# A Nanobody Interface on a Streptomyces ANTAR Protein

The target was an ANTAR domain-containing protein from Streptomyces, possibly a single domain of the full protein. Its binding site combined helices bearing nonpolar side chains with loops offering backbone groups and charged residues.

Target sequence: MGNTEDFIPRSAAEVGGGGTSELERLERENAQLRQAMVSRPVIDQARGMIMALGSCGPGEAWEVLREVSQSSNIKLRLVAVHLVATATGHRPPEVIRRALARSLHVRKLGKE

Starting nanobody sequence: QVQLVESGGGLVQTGDSLRLSCAASGRTSSIRSVGWFRQAPGKERELVAAIQVNLDITYYADFAKGRFTISRDNAKNMLYLRMSSLKPEDTAVYYCAATRRFSLPRGAEEYDYWGQGTQVTVSS

A model of the two together, with the target as the first chain:
Amino acid sequence: MGNTEDFIPRSAAEVGGGGTSELERLERENAQLRQAMVSRPVIDQARGMIMALGSCGPGEAWEVLREVSQSSNIKLRLVAVHLVATATGHRPPEVIRRALARSLHVRKLGKE
Amino acid sequence: QVQLVESGGGLVQTGDSLRLSCAASGRTSSIRSVGWFRQAPGKERELVAAIQVNLDITYYADFAKGRFTISRDNAKNMLYLRMSSLKPEDTAVYYCAATRRFSLPRGAEEYDYWGQGTQVTVSS
Repeated sequence: MGNTEDFIPRSAAEVGGGGTSELERLERENAQLRQAMVSRPVIDQARGMIMALGSCGPGEAWEVLREVSQSSNIKLRLVAVHLVATATGHRPPEVIRRALARSLHVRKLGKE
Repeated sequence: QVQLVESGGGLVQTGDSLRLSCAASGRTSSIRSVGWFRQAPGKERELVAAIQVNLDITYYADFAKGRFTISRDNAKNMLYLRMSSLKPEDTAVYYCAATRRFSLPRGAEEYDYWGQGTQVTVSS
């Protein structure tokens, strides 16, 4: 067990080959990072909606989203899905609506 | 394409209560925020209260907090403003307004649709 140390010689050729392999690795990492940014838009979209409702910055909108998730006992991403869907007329479950209203109220957000 | 009609205004005495109603018709499915504005003679329209129709998040101007309540009846496309402890300073034309904007906008210029208004007069 723990003995999975493969005997791998280290030579200048491996370092040189690492240069070409490094470009391919960096291209894959770049693609993965781009995909991660695209695959997370719903949470960022929900933060943007909360920024608008509360007239607040992205950090505070993030905290509101977390509080809604915690107090509703619904996973953060699913809360975000419900909130983003309001743009097309969806009405979220009451537990989400109440949690959002309470978080905004306690933080005195949406005040002028 | 959206029609708003207010009712319920009138002459009342200081301390009275009054409920305003606003009936919405037409293409209301795109409406996201609705609210009440008021305008006293020689003054700008000012927001009284607003509600986001999908989330029921509300906003109240400072003068309205504790005295006024905004509410909606989704099934009837009705918006209400219950006003209590009325003062002469509340004398104004009250307007129902609606917008496709999600964010409970506070300025009158952000609202797309308006009723003709209903007069509320509060005597001493």

All structures and binding effects described here were computed, and none were measured. Residues were numbered sequentially along each chain, without an antibody numbering scheme. Each candidate carried one or more changes to the nanobody and was compared with the running best from which it was made, initially the starting sequence.

## CDR3 and the nonpolar helical surface

The first candidate, p.Ile57Leu/p.Phe102Asp/p.Arg106Phe, scored far below the starting design. Binder Ile57 in CDR2 had rested against target Leu100, Ala101 and Leu104. In CDR3, Phe102 had covered target Met49 and Leu53, while Arg106 had formed a salt bridge with target Glu112 and a hydrogen bond to the Gly110 backbone. The candidate could not be placed reliably on the target. A carboxylate facing nonpolar residues and a lost charge pair were both plausible causes.

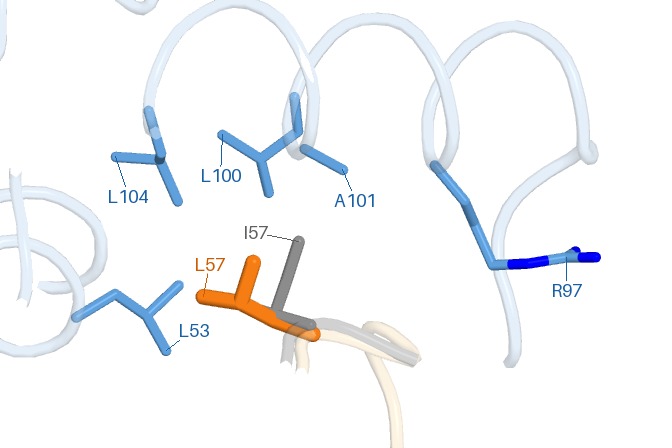
The p.Ile57Leu change overlaid on the earlier pose, with the old side chain gray, the new one orange, and target residues including Leu100, Ala101 and Leu104 blue. Here and below, any dashes link polar atoms that lie close in one sampled model; some don't hold up in repeat predictions, and the text doesn't count them.

Predicted affinity fell sharply with p.Arg32Asn/p.Leu55Thr/p.Phe102His. Arg32 in CDR1 had hydrogen-bonded to the backbone of target Ala87, and Leu55 in CDR2 had nestled among target Thr86, Pro92 and Leu100. No dependable binding mode emerged. Threonine and histidine made two nonpolar contact points more polar, which probably hurt, although the three effects could not be separated.

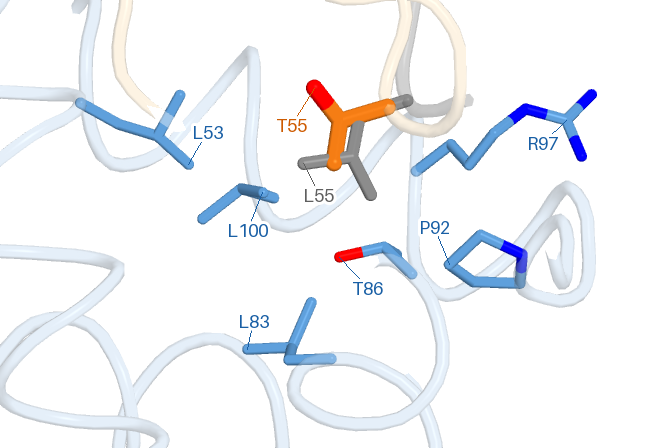
The p.Leu55Thr change beside target Thr86, Pro92 and Leu100.

On its own, p.Phe102Lys was predicted to destabilize the complex severely. Replacing the ring that lay on target Met49 and Leu53 was enough to leave the nanobody's position uncertain. Lysine lacks a broad, flat face and its charge is costly to remove from water, so this patch appeared to need a largely hydrophobic partner.

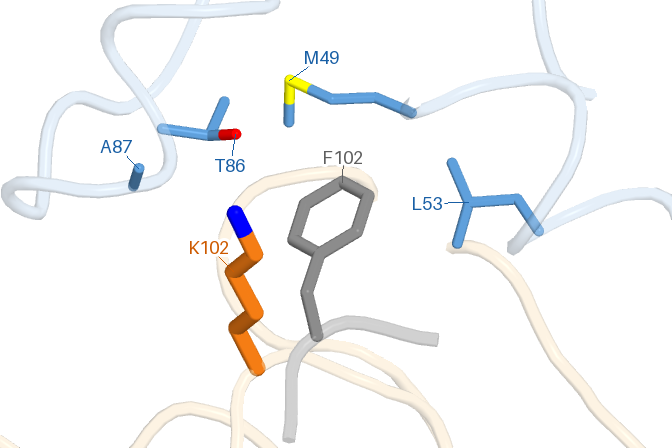
The p.Phe102Lys change with target Met49, Leu53, Thr86 and Ala87.

## CDR2 and the surface around target Pro92

The candidate p.Gln52Tyr/p.Val53Asp/p.Leu55Ala was expected to be a much weaker binder. Binder Gln52 had only grazed target Leu53, and Val53 had used its backbone to hydrogen-bond with target Arg91. Alanine removed most of the side chain that had reached target Pro92 and Leu100. Without a trustworthy model of the new complex, however, the added ring or charge could equally have been responsible.

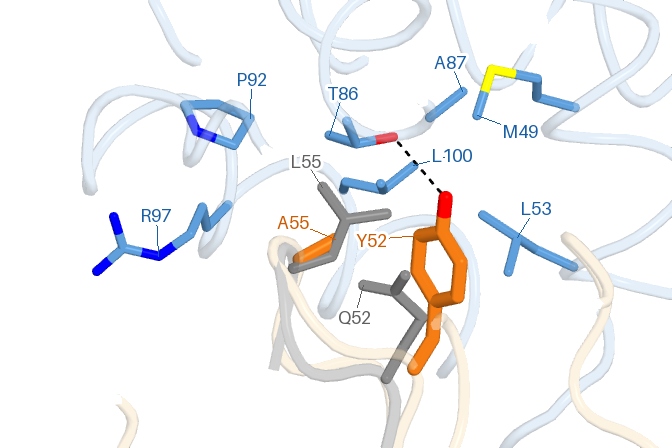
The p.Leu55Ala and p.Gln52Tyr changes near target Leu53, Thr86, Pro92 and Leu100.

With p.Arg32Leu/p.Leu55Pro/p.Tyr59Phe, predicted affinity dropped steeply, and the binding orientation was unresolved. Leucine could not reproduce the side-chain hydrogen bond from binder Arg32 to target Ala87. Binder Tyr59, which had leaned on target Lys111, lost only its hydroxyl. Proline restricts the backbone and may have distorted CDR2 as well as removing the leucine's packing.

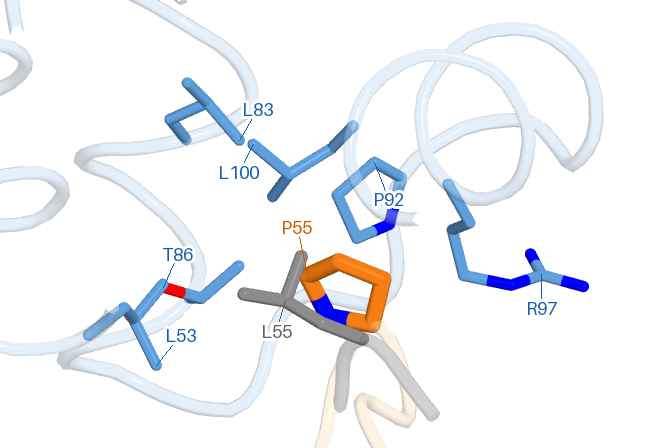
The p.Leu55Pro change superimposed on the earlier pose, near target Thr86, Pro92 and Leu100.

The single change p.Leu55Trp scored far below the running best. It kept the position hydrophobic, yet no convincing complex was obtained. The indole was probably too bulky for the space that leucine had occupied between target Thr86, Pro92 and Leu100.

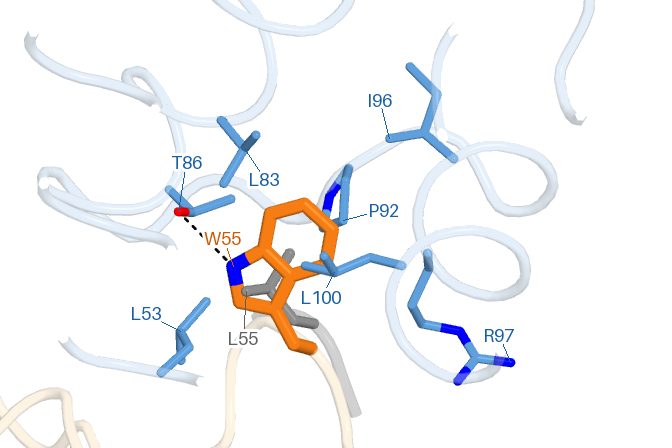
The p.Leu55Trp change among target Leu83, Thr86, Pro92 and Leu100.

A large fall in predicted affinity also followed p.Leu55Ile. Here the new contacts could be examined: isoleucine still touched target Thr86 but no longer reached Pro92 or Leu100. The neighboring binder Asn54 exchanged its hydrogen bonds to the backbone of target Gly89 and His90 for one to Thr86. Isoleucine matches leucine in size but branches closer to the backbone, which suggested that this position depended on shape as well as hydrophobicity.

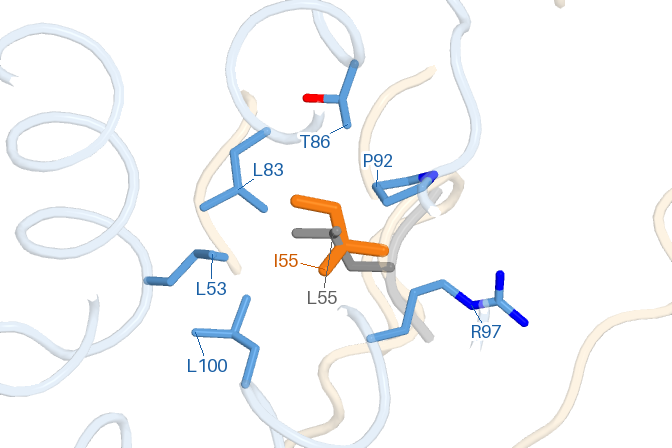
The p.Leu55Ile change facing target Thr86, Pro92 and Leu100.

## The target backbone near Thr86 and the neighboring arginines

The combination p.Arg32Tyr/p.Asn54Ile/p.Ser103Val was predicted to destabilize the complex greatly. Isoleucine had no amide to replace the hydrogen bonds from binder Asn54 to target Gly89 and His90. Tyrosine altered the residue bonded to target Ala87, and valine added bulk where binder Ser103 had met target Ala52. The modelled placement was too uncertain to show which mattered most.

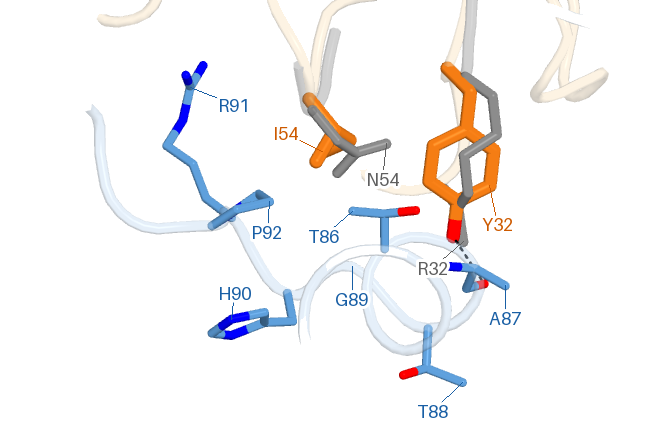
The p.Asn54Ile and p.Arg32Tyr changes along target residues Thr86 to Pro92.

The nanobody carrying p.Asp56Tyr was expected to be a far weaker binder. Its original aspartate in CDR2 had formed salt bridges with target Arg91 and Arg97, and with tyrosine no reliable arrangement was found. A large neutral ring was apparently a poor substitute for a compact negative charge beside these arginines.

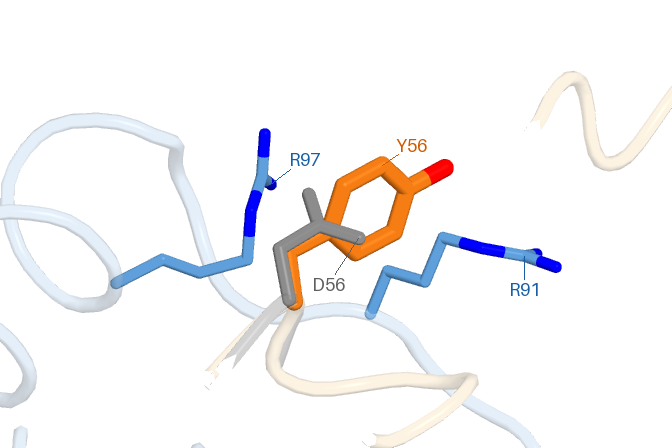
The p.Asp56Tyr change with target Arg91 and Arg97.

Predicted affinity rose with p.Arg32Gln, and this candidate became the running best. Where arginine had hydrogen-bonded to the backbone of target Ala87, glutamine bonded to that of Thr86. Binder Asn54 also switched its hydrogen bonding from target Gly89 and His90 to the Thr86 backbone, while settling against His90. A similar switch had accompanied p.Leu55Ile, so it was unlikely to explain the gain alone. Glutamine may have helped by keeping a backbone hydrogen bond with a shorter, uncharged side chain.

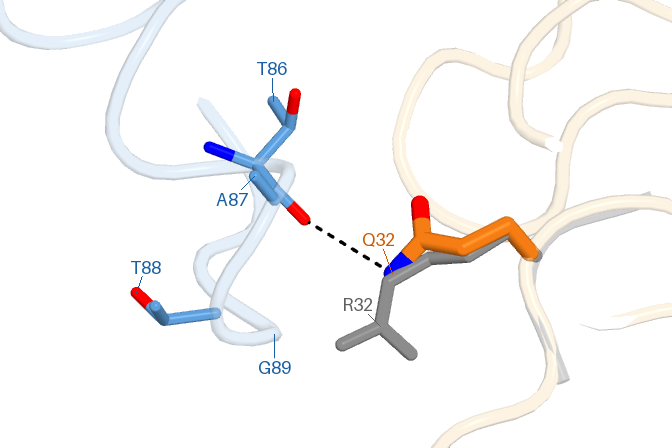
The p.Arg32Gln change beside target Thr86, Ala87, Thr88 and Gly89.

## Where CDR2 and CDR3 meet the target

Added to the Gln32 design, p.Phe102Tyr scored below the running best. The ring stayed on target Met49 and Leu53 and gained both packing and a hydrogen bond with Thr86, while binder Arg106 gained a bond to the backbone of target Glu112. Binder Gln32, however, lost its bond to target Thr86. The contacts did not clearly explain the decline, and they illustrated that new hydrogen bonds need not improve a prediction.

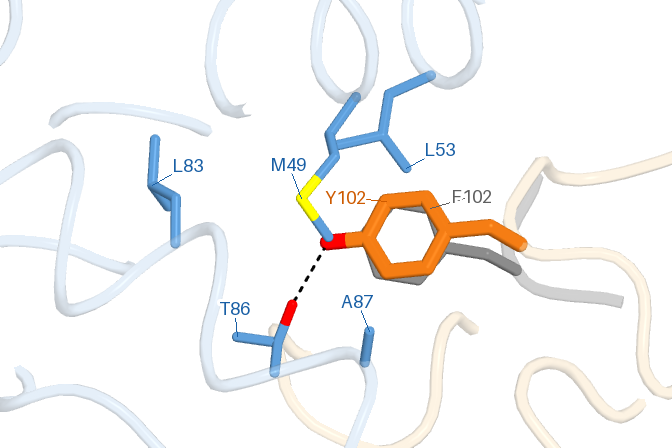
The p.Phe102Tyr change against target Met49, Leu53 and Thr86.

The change p.Asp56Trp lowered predicted affinity substantially. Tryptophan lay against target Arg91 and Arg97 and bonded to the latter through its backbone, but the salt bridges were gone. The nanobody shifted, bringing its Leu55 against target Leu53 and breaking the hydrogen bonds from its Gln32 and Val53 to target Thr86 and Arg91, respectively. As with tyrosine, aromatic bulk seemed unable to replace charge pairing.

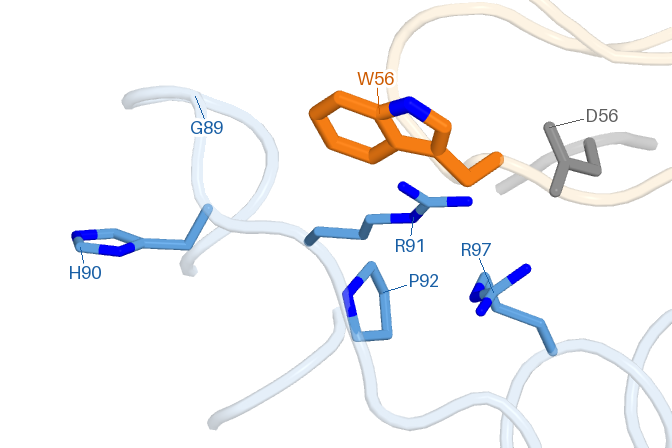
The p.Asp56Trp change near target Arg91, Pro92 and Arg97.

For p.Leu55Asn/p.Asp56Pro/p.Ser103Tyr, the prediction was a much less stable complex, with no well-defined geometry. Asparagine put a polar amide where leucine had met target Pro92 and Leu100, proline removed the charge facing the target arginines, and tyrosine enlarged a small residue next to target Ala52. The earlier single changes made both CDR2 substitutions likely contributors.

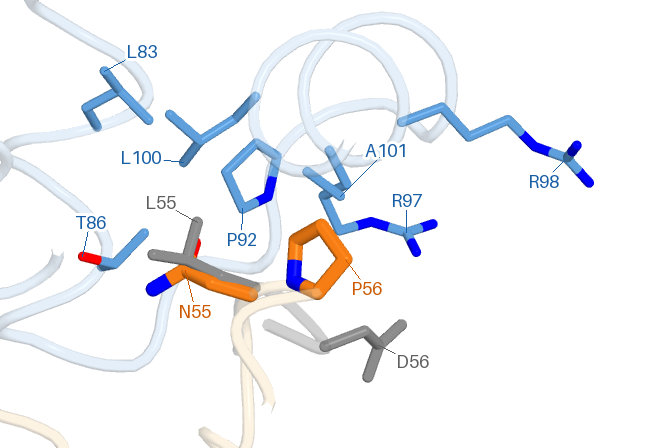
The p.Leu55Asn and p.Asp56Pro changes overlaid on the earlier pose, with target Pro92, Arg97 and Leu100.

The candidate p.Asn54Leu/p.Asp56Glu/p.Arg106Asn was expected to be a weaker binder than the running best. Glutamate preserved the salt bridges to target Arg91 and Arg97, perhaps explaining why the loss was milder than with neutral replacements. Binder Leu54 contacted target Thr86, Gly89 and Arg91 and made a backbone hydrogen bond to Arg91, but lacked asparagine's bond to Thr86. Binder Asn106 touched target Lys111 in place of arginine's bond to Gly110. Binder Gln32 and Val53 also lost hydrogen bonds, and no single change could be blamed.

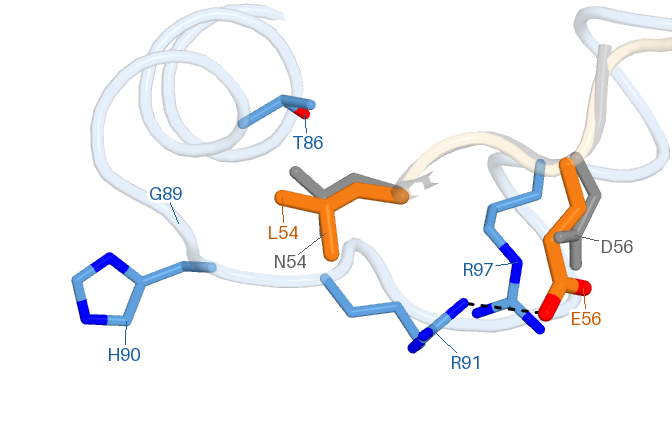
The p.Asn54Leu and p.Asp56Glu changes with target Thr86, Gly89, Arg91 and Arg97.

The combination p.Tyr59Lys/p.Phe102Tyr/p.Ser103Gly was predicted to stabilize the complex, and all three changes joined Gln32 in the running best. Binder Lys59 contacted target Gly110, whereas tyrosine had contacted Lys111. Binder Tyr102 retained target Met49 and Leu53, extended onto Thr86 and Ala87, and hydrogen-bonded to Thr86. Binder Gly103 only brushed target Ala52 and Leu53, while binder Gln52 now pressed against that leucine.

The gain came despite lost bonds from binder Gln32, Val53 and Asp56 to target Thr86, Arg91 and Arg97, respectively, and despite framework Asp62 approaching the like charge of target Glu112. Because p.Phe102Tyr alone had lowered predicted affinity, the result depended on one or both accompanying changes. Glycine may have given CDR3 room to seat the ring differently, but no candidate isolated that effect.

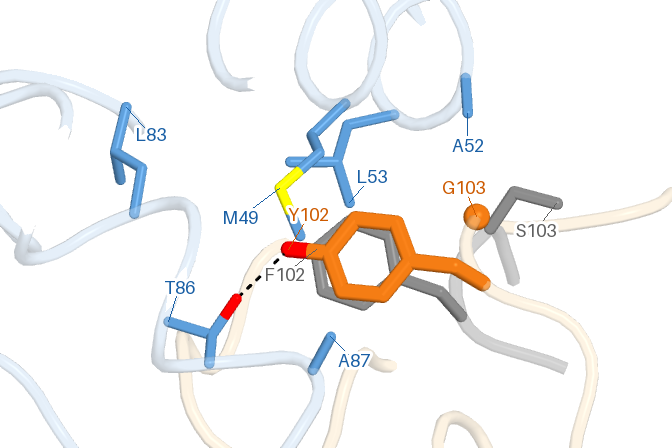
The p.Phe102Tyr and p.Ser103Gly changes near target Met49, Ala52, Leu53, Thr86 and Ala87.

In this new background, p.Asp56Arg scored far below the running best. The salt bridge to target Arg91 disappeared, the new arginine made only glancing contact with target Arg97, and binder Tyr102 lost its packing against target Thr86. Placing a positive charge beside the target arginines probably turned attraction into repulsion.

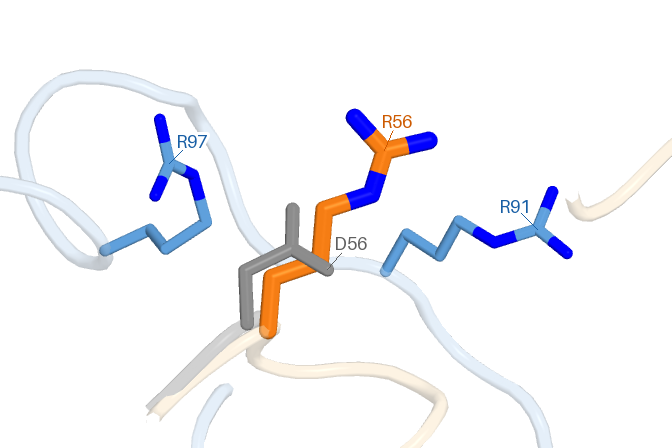
The p.Asp56Arg change beside target Arg91 and Arg97.

## The interface as a whole

The best design overall carried p.Arg32Gln/p.Tyr59Lys/p.Phe102Tyr/p.Ser103Gly. It was expected to be a much stronger binder than the starting nanobody, and its interface was modelled with confidence.

Final nanobody sequence: QVQLVESGGGLVQTGDSLRLSCAASGRTSSIQSVGWFRQAPGKERELVAAIQVNLDITKYADFAKGRFTISRDNAKNMLYLRMSSLKPEDTAVYYCAATRRYGLPRGAEEYDYWGQGTQVTVSS

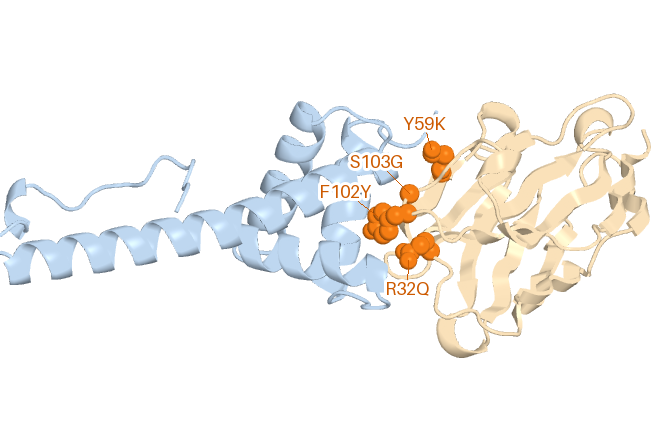
The final complex, with the target pale blue, the binder pale orange and side chains that differ from the start shown as orange spheres.

The predictions favored a CDR2 with leucine at position 55, fitted against target Thr86, Pro92 and Leu100, and a negative charge at position 56, paired with target Arg91. In CDR3 they favored an aromatic ring at position 102 over target Met49 and Leu53, with tyrosine coming out ahead only alongside binder Lys59 and Gly103. In CDR1 they preferred neutral glutamine to arginine at position 32, where it finally bonded to the backbone of target Ala87.

Supporting contacts came from binder Asn54 at the target Thr86 backbone, binder Ile57 on the helix bearing target Leu100 and Leu104, and binder Arg106 paired with target Glu112, although none of these was changed alone. The clearest features for a binder to avoid, according to the predictions, were a bulky or beta-branched residue at position 55, an aromatic or positive side chain at 56, and a charge at 102.